Side-chain replacements in a minibinder against FabG

The target is bacterial 3-oxoacyl-[acyl-carrier-protein] reductase, FabG.

Target sequence: MELQDQVVFITGGAGGLGRAMCHEFANQGARLIVGYRSNAAGAAALVGELGGDGHSAKEAPVEDSRRLTSLAGEIEAEYGRLDILINNAGITRFVAHNDLDGLDDELIDDIFRTNWRGAFACVRALRPLLGTGAGGLVINISSIAGVTAMGSNIAYCASKAAMNTMTMSLARALAPQIRVVSLSPGLAETDFVTGLDQAWWDEQSQRTPLQRLARPEDVAQAALAVATGLKFSNGCIIAVDGGRPLT

Starting binder sequence: KRKLTPEEVQAIRREYYEEMLWAVLQFQEAEDVGDDPDSEEAQQNREELREYVKHLREKYEKRLQQ

Predicted structure:
Amino acid sequence: MELQDQVVFITGGAGGLGRAMCHEFANQGARLIVGYRSNAAGAAALVGELGGDGHSAKEAPVEDSRRLTSLAGEIEAEYGRLDILINNAGITRFVAHNDLDGLDDELIDDIFRTNWRGAFACVRALRPLLGTGAGGLVINISSIAGVTAMGSNIAYCASKAAMNTMTMSLARALAPQIRVVSLSPGLAETDFVTGLDQAWWDEQSQRTPLQRLARPEDVAQAALAVATGLKFSNGCIIAVDGGRPLT
Amino acid sequence: KRKLTPEEVQAIRREYYEEMLWAVLQFQEAEDVGDDPDSEEAQQNREELREYVKHLREKYEKRLQQ
Repeated sequence: MELQDQVVFITGGAGGLGRAMCHEFANQGARLIVGYRSNAAGAAALVGELGGDGHSAKEAPVEDSRRLTSLAGEIEAEYGRLDILINNAGITRFVAHNDLDGLDDELIDDIFRTNWRGAFACVRALRPLLGTGAGGLVINISSIAGVTAMGSNIAYCASKAAMNTMTMSLARALAPQIRVVSLSPGLAETDFVTGLDQAWWDEQSQRTPLQRLARPEDVAQAALAVATGLKFSNGCIIAVDGGRPLT
Repeated sequence: KRKLTPEEVQAIRREYYEEMLWAVLQFQEAEDVGDDPDSEEAQQNREELREYVKHLREKYEKRLQQ
């Protein structure tokens, strides 16, 4: 298995994209640390579903830098290594872009504290473990919203663009010991929005150059490819969107 | 009521589809980064999306009936 015995920590690991990435890496022999903020039960259930052994669930509210420091100590004590960090945790809610009053200061601060500062704080706390051995990898899960400015609110879009800039800066700063790469997922098909206008979904697929929408598994496979196949890629933003922003 | 031209119908449909894109992107981002898909907050967000989509559909159906 290409990732046999490697230790992979994923923030937001029990949620949509996190779950798909946990399965993909576990299927390659990795030991997963499933990070969660409030969903301990979901994270524990996922650990029980993962192939292989050596998985755990750990509370990782990324907005709490002191907890992240103690978490780094726990990972060192239990695993003795960390090979891959995936910054996937985030928050948002819908605020129309023309509703400037609805995007209040508290929401703006919460988004940046979690989506950007939280990712940075994870790297800051975990880089000593990531920098040992044969070399470490950080994957930041951004979004096409950071490129297109089409997303749930202006602050969310800005936080994902800022994450891509952080990827470039950290890739330079942490070389050669640690690579840092962003994945930028696009519009994905989801079973949850069943009952929406099928003609609309069909049009979005047809407008996508690759003629379908993304799925969580596409993001997971891209993350795996960065870890196993794209070893000379550093400081880049890899789109996982089928070319949708070009139309 | 005058009859809409095919070009006017297509323009209205295009506006509807773009507003739907904004709504669906918002929902996906919340699901992608959400910690607990079964939480009360996640369920409320899904219901708000459904209501918003219903509102958009009714808005554009009325415009097509001008």

Every structure and outcome here comes from computation rather than experimental measurement.

Q: The first step is R46N, in the binder's second helix, where Arg46 rests against the target's Phe192. Is predicted binding preserved, improved, or reduced following this replacement?

A: Preserved. Asn46 still meets Phe192, which suggests that this contact needs neither arginine's length nor its charge. The starting design remains the baseline.

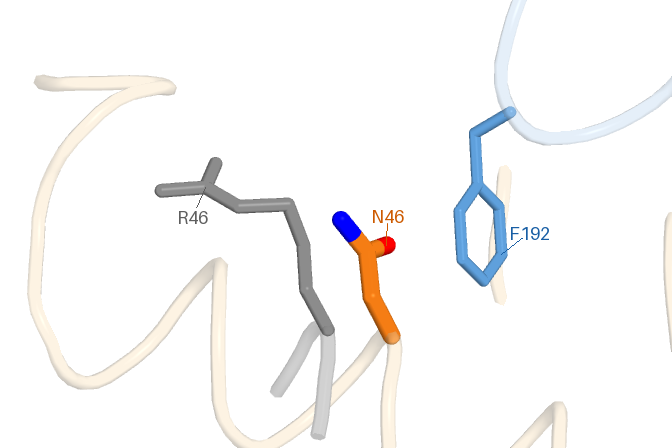
R46N beside the target's Phe192, with the old side chain in gray, the new one in orange and the target in blue. Dashes in these pictures mark polar contacts in a single prediction; a bond that most other predictions lack is treated as absent in the text.

Q: Tyr17, in the binder's first helix, lies against the target's Trp200 and Glu203, and its backbone hydrogen-bonds to Trp200. Is Y17K a predicted upgrade?

A: No, more of a sidegrade. Lys17 keeps those contacts and adds a salt bridge to Glu203. The charge pairing may only make up for the lost aromatic surface, and the replacement is not kept.

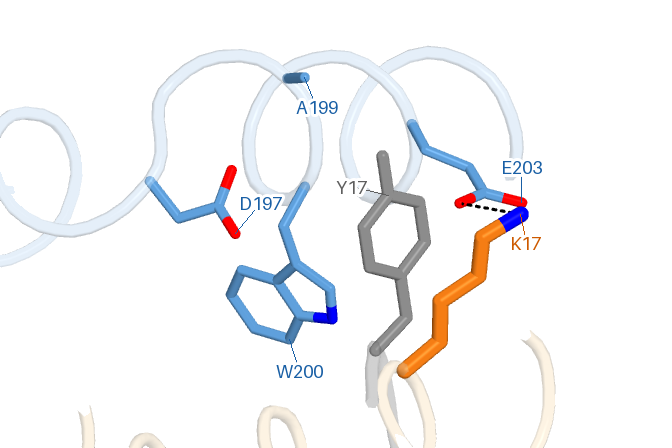
Y17K with the target's Asp197, Ala199, Trp200 and Glu203.

Q: Next door, the binder's Tyr16 only grazes the target's Asp197. Does the Y16S variant lose affinity in the model?

A: No, predicted affinity is preserved. Ser16 has no lasting contact with the target, so the ring apparently contributes little in this design. The baseline stands.

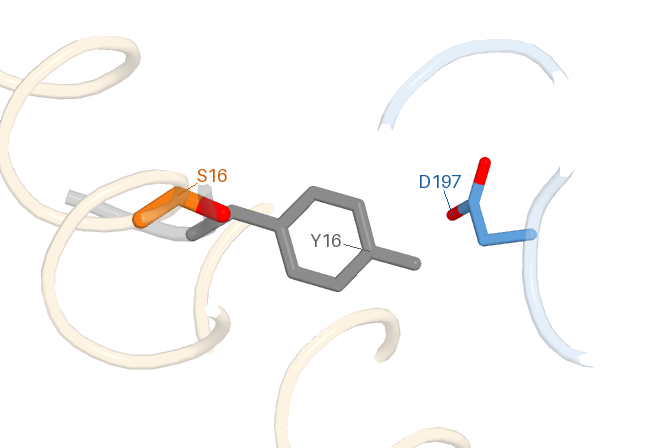
Y16S near the target's Asp197.

Q: Leu21, in the binder's first helix, sits against the target's Met150 and Trp200. Is L21F expected to be a gain-of-affinity replacement?

A: No, computed affinity is essentially unchanged. Phe21 keeps Trp200, leaves Met150 and reaches the target's Leu187, Gln204 and Arg244. The larger ring seems to trade one patch of surface for another, and Leu21 stays.

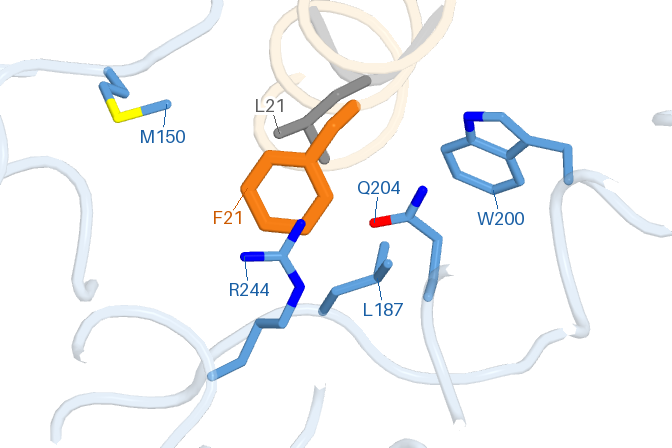
L21F among the target's Met150, Leu187, Trp200, Gln204 and Arg244.

Q: A turn further along, the binder's Val24 also leans on the target's Trp200. Is modelled binding preserved, improved, or reduced following V24W?

A: Preserved. Trp24 spreads across the target's Leu187, Val193, Trp200, Trp201 and Leu213, while the binder's Val53 parts from the target's Leu196. Making room for the ring may cost as much as its extra hydrophobic contact earns. The baseline keeps valine.

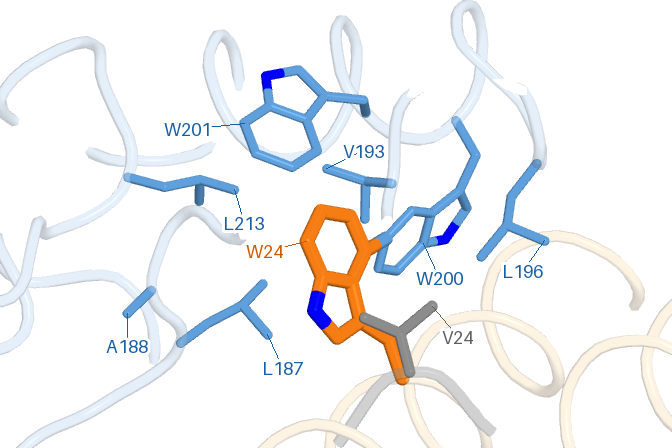
V24W with the target's Leu187, Ala188, Val193, Leu196, Trp200, Trp201 and Leu213.

Q: Leu25, in the binder's first helix, makes nonpolar contact with the target's Met150 and Leu187. Is L25N an upgrade?

A: No, the prediction is a sidegrade, and it is not adopted. The smaller, polar Asn25 merely brushes those residues, and the binder's Val53 again loses the target's Leu196. The contacts do not explain why this thinner packing goes unpunished.

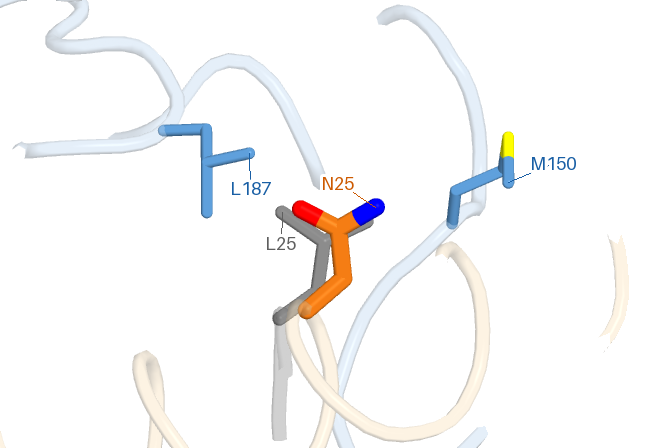
L25N beside the target's Met150 and Leu187.

Q: Glu29, in the binder's first helix, nestles against the target's Gly151, Ser152 and Tyr156, hydrogen-bonding to both the backbone and side chain of Ser152. Is the E29W variant predicted to lose affinity?

A: No, modelled affinity is preserved. Trp29 gives up those partners, lies against the target's Leu17, Pro185 and Ala188, and hydrogen-bonds to the backbone of its Gly186. This alternative foothold plausibly compensates for the original one. Glu29 stays in the baseline.

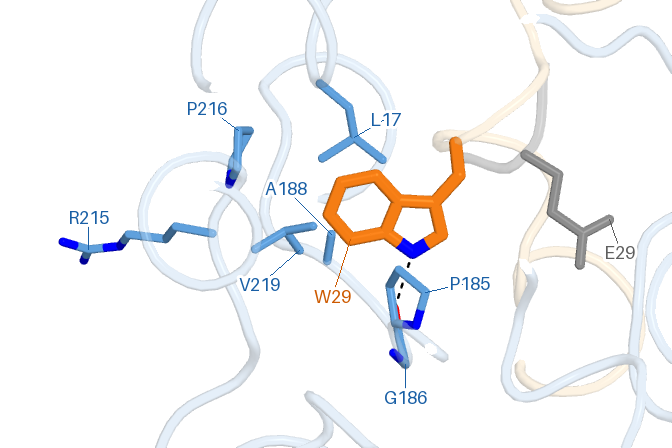
E29W with the target's Leu17, Pro185, Gly186, Ala188, Arg215, Pro216 and Val219.

Q: The binder's Ala30, late in the first helix, scarcely reaches the target's Thr92. Does A30L bring a gain in predicted affinity?

A: Yes, predicted affinity improves greatly. Leu30 settles against Thr92, and elsewhere the binder's Arg50 picks up the target's Leu196. Leucine probably fills space beside the Thr92 loop that alanine's methyl group leaves open, while still suiting a helix. A30L enters the baseline.

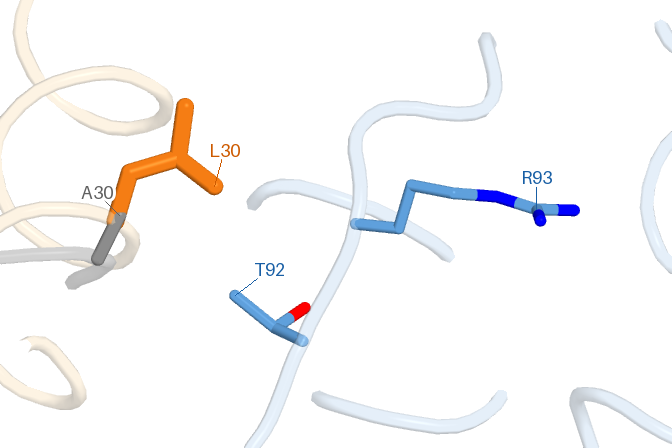
A30L beside the target's Thr92 and Arg93.

Q: With Leu30 in place, the binder's Glu29 still touches the target's Gly151, Ser152 and Tyr156 and hydrogen-bonds to Ser152. Is predicted binding preserved, improved, or reduced following E29L?

A: Reduced, and sharply. Leu29 retains only Tyr156. Its side chain cannot hydrogen-bond, and unlike tryptophan it finds no other foothold, so the likely cause is an uncompensated loss of the Ser152 bonds. The replacement is dropped.

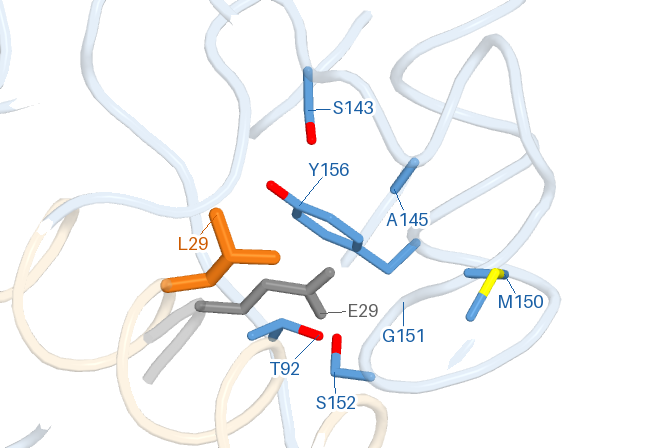
E29L among the target's Thr92, Ser143, Ala145, Met150, Gly151, Ser152 and Tyr156.

Q: Leu49, in the binder's second helix, fits against the target's Phe192 and Leu196. Is L49F an upgrade?

A: No, a predicted downgrade. Phe49 exchanges both partners for the target's Val193. Some contacts appear elsewhere, but the binder's Tyr16, Val24 and Arg50 lose their respective links to the target's Asp197, Val193 and Leu196. The rigid ring may unsettle the packing shared by the two helices, and Leu49 stays.

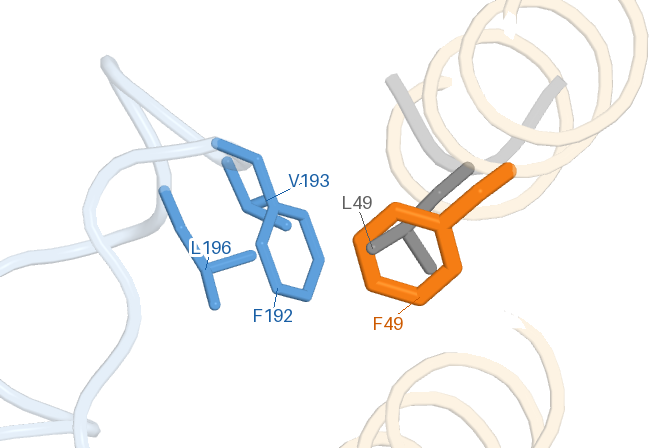
L49F with the target's Phe192, Val193 and Leu196.

Q: Gln26, in the binder's first helix, lies along the target's Phe94 and Ser152. Is the Q26M variant expected to lose affinity?

A: No, computed affinity is preserved. Met26 touches the same residues, suggesting that reach matters more than polarity here. The baseline is unchanged.

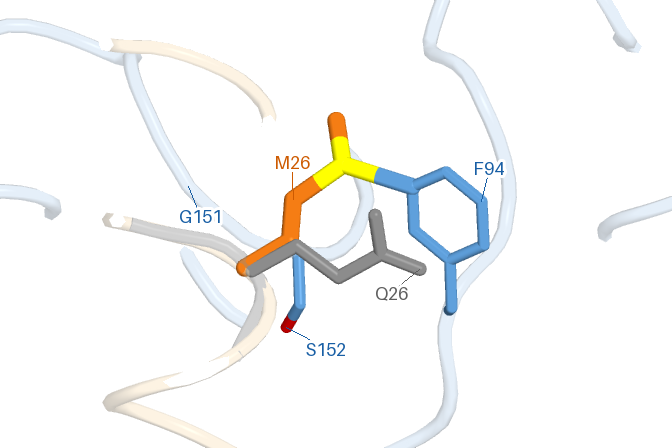
Q26M beside the target's Phe94, Gly151 and Ser152.

Q: Asp35, in the loop between the binder's helices, hydrogen-bonds to the backbone and side chain of the target's Ser38. It also touches the target's Asn39 and bonds to it through its own backbone. Is D35E a gain-of-affinity replacement in the model?

A: Yes, predicted affinity improves. Glu35 keeps those interactions, adds hydrogen bonds to the target's backbone at Arg37 and Asn39, and rests against its Tyr36 and Arg37. The binder's Gln28 also gains a bond to the backbone of the target's Gly186. The extra methylene probably lets the carboxylate reach more of the target loop's backbone NH groups. D35E joins A30L in the baseline.

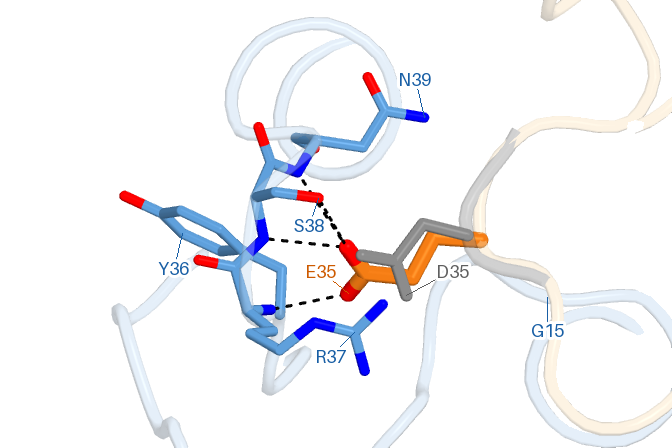
D35E with the target's Gly15, Tyr36, Arg37, Ser38 and Asn39.

Q: Glu31, late in the binder's first helix, has no persistent partner on the target. Is modelled binding preserved, improved, or reduced following E31M?

A: Greatly reduced. Met31 has no such partner either. The binder's Leu30 gains the target's Arg93, but Gln28 of the binder loses its bond to the target's Gly186 and its contact with Leu187. Direct contacts at position 31 cannot explain this step; perhaps glutamate helps maintain the binder's shape or charge balance. It stays.

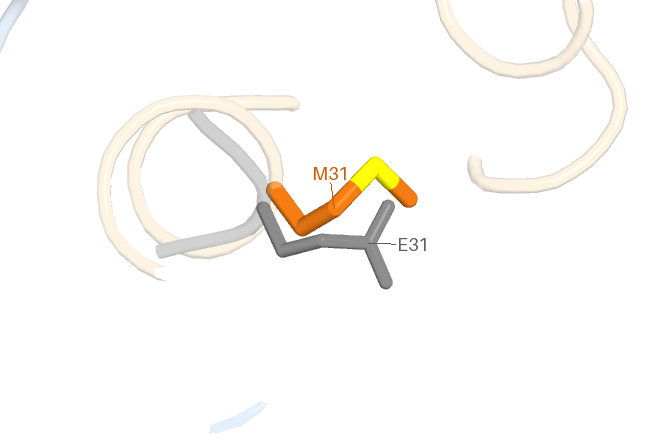
E31M, with no target residue near enough to be drawn.

Q: Asp36, in the binder's loop, makes only glancing contact with the target's Asn39. Is D36L an upgrade?

A: No, a large predicted downgrade. Leu36 does lean on Asn39, and the binder's Glu18 gains a salt bridge to the target's Arg207, but the binder's Gln28 and Arg50 lose the target's Gly186 and Leu196, respectively. Aspartate often stabilizes turns, so leucine may disturb how the loop positions the helices. Asp36 is retained.

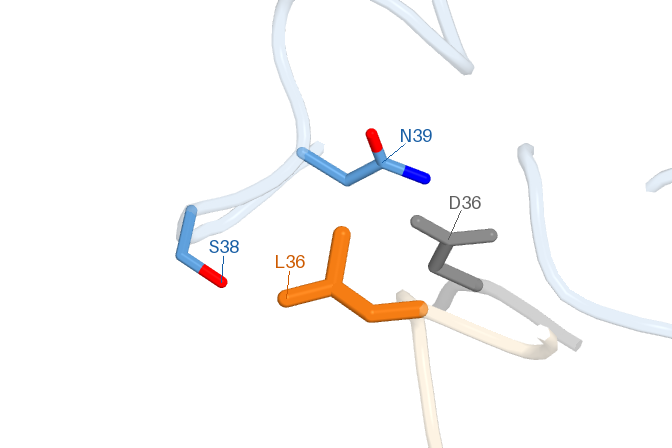
D36L beside the target's Ser38 and Asn39.

Q: Arg57, in the binder's second helix, hydrogen-bonds to the backbone of the target's Leu196 and forms a salt bridge with its Asp197. Does the R57K variant lose predicted affinity?

A: No, it is preserved in the model. Lys57 keeps the backbone bond and touches Asp197 without the salt bridge, so that bridge appears dispensable. The baseline keeps arginine.

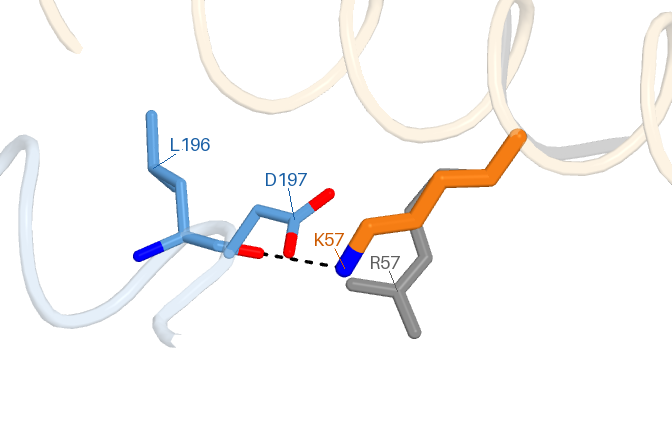
R57K with the target's Leu196 and Asp197.

Q: This step returns to the binder's Glu29, which contacts the target's Gly151, Ser152 and Tyr156 and hydrogen-bonds to Ser152. Is E29D predicted to be a gain-of-affinity replacement?

A: Yes, computed affinity improves. Asp29 keeps the Ser152 bonds and the Tyr156 contact. Gly151 now meets the binder's Gln26 instead, and the binder's Leu30 reaches the target's Arg93. The shorter acid may make the same bonds while letting the helix sit more snugly. E29D is carried forward.

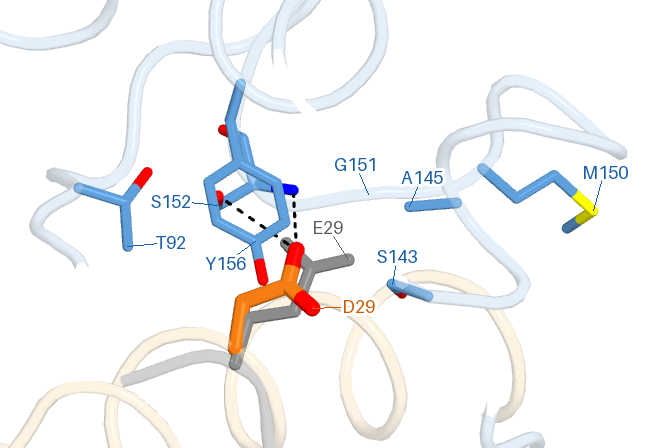
E29D among the target's Thr92, Ser143, Ala145, Met150, Gly151, Ser152 and Tyr156.

The best design overall is E29D+A30L+D35E. It is predicted to bind far better than the starting design, and its interface is modelled with confidence.

Final binder sequence: KRKLTPEEVQAIRREYYEEMLWAVLQFQDLEDVGEDPDSEEAQQNREELREYVKHLREKYEKRLQQ

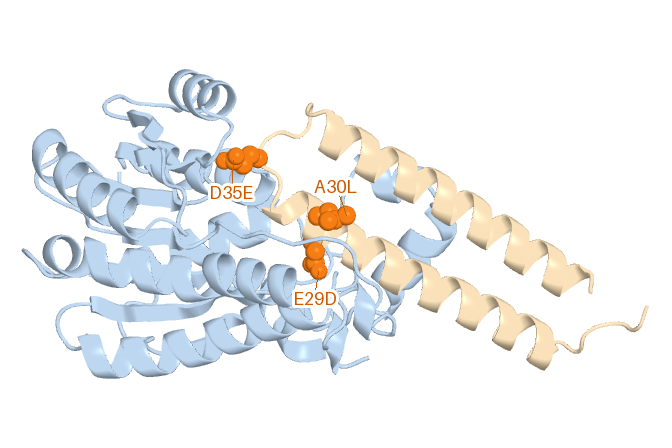
The whole final complex, with the target in pale blue, the binder in pale orange and the side chains changed by E29D+A30L+D35E as orange spheres.

What, then, does FabG want from a binder? The predictions favor a long first helix whose Tyr17, Met20, Leu21, Trp22, Val24 and Leu25 cover the target surface around Trp200, Met150 and Leu187. The binder's Phe27, Leu49 and Val53 extend that hydrophobic cover over the target's Phe192, Val193 and Leu196, while the binder's Gln28 hydrogen-bonds to the target's backbone. The gains come from fitting side-chain length to the target's loops: leucine at binder position 30 against Thr92, a short acid at 29 for Ser152, and a longer acid at 35 for the backbone from Arg37 to Asn39.

The predictions disfavor leucine at binder position 29, phenylalanine at 49, and the hydrophobic replacements tried for the binder's Glu31 and Asp36, even though those acids hardly touch the target. Larger aromatics at 21 and 24 add contacts without improving predicted binding, so the models favor a well-placed contact over sheer bulk.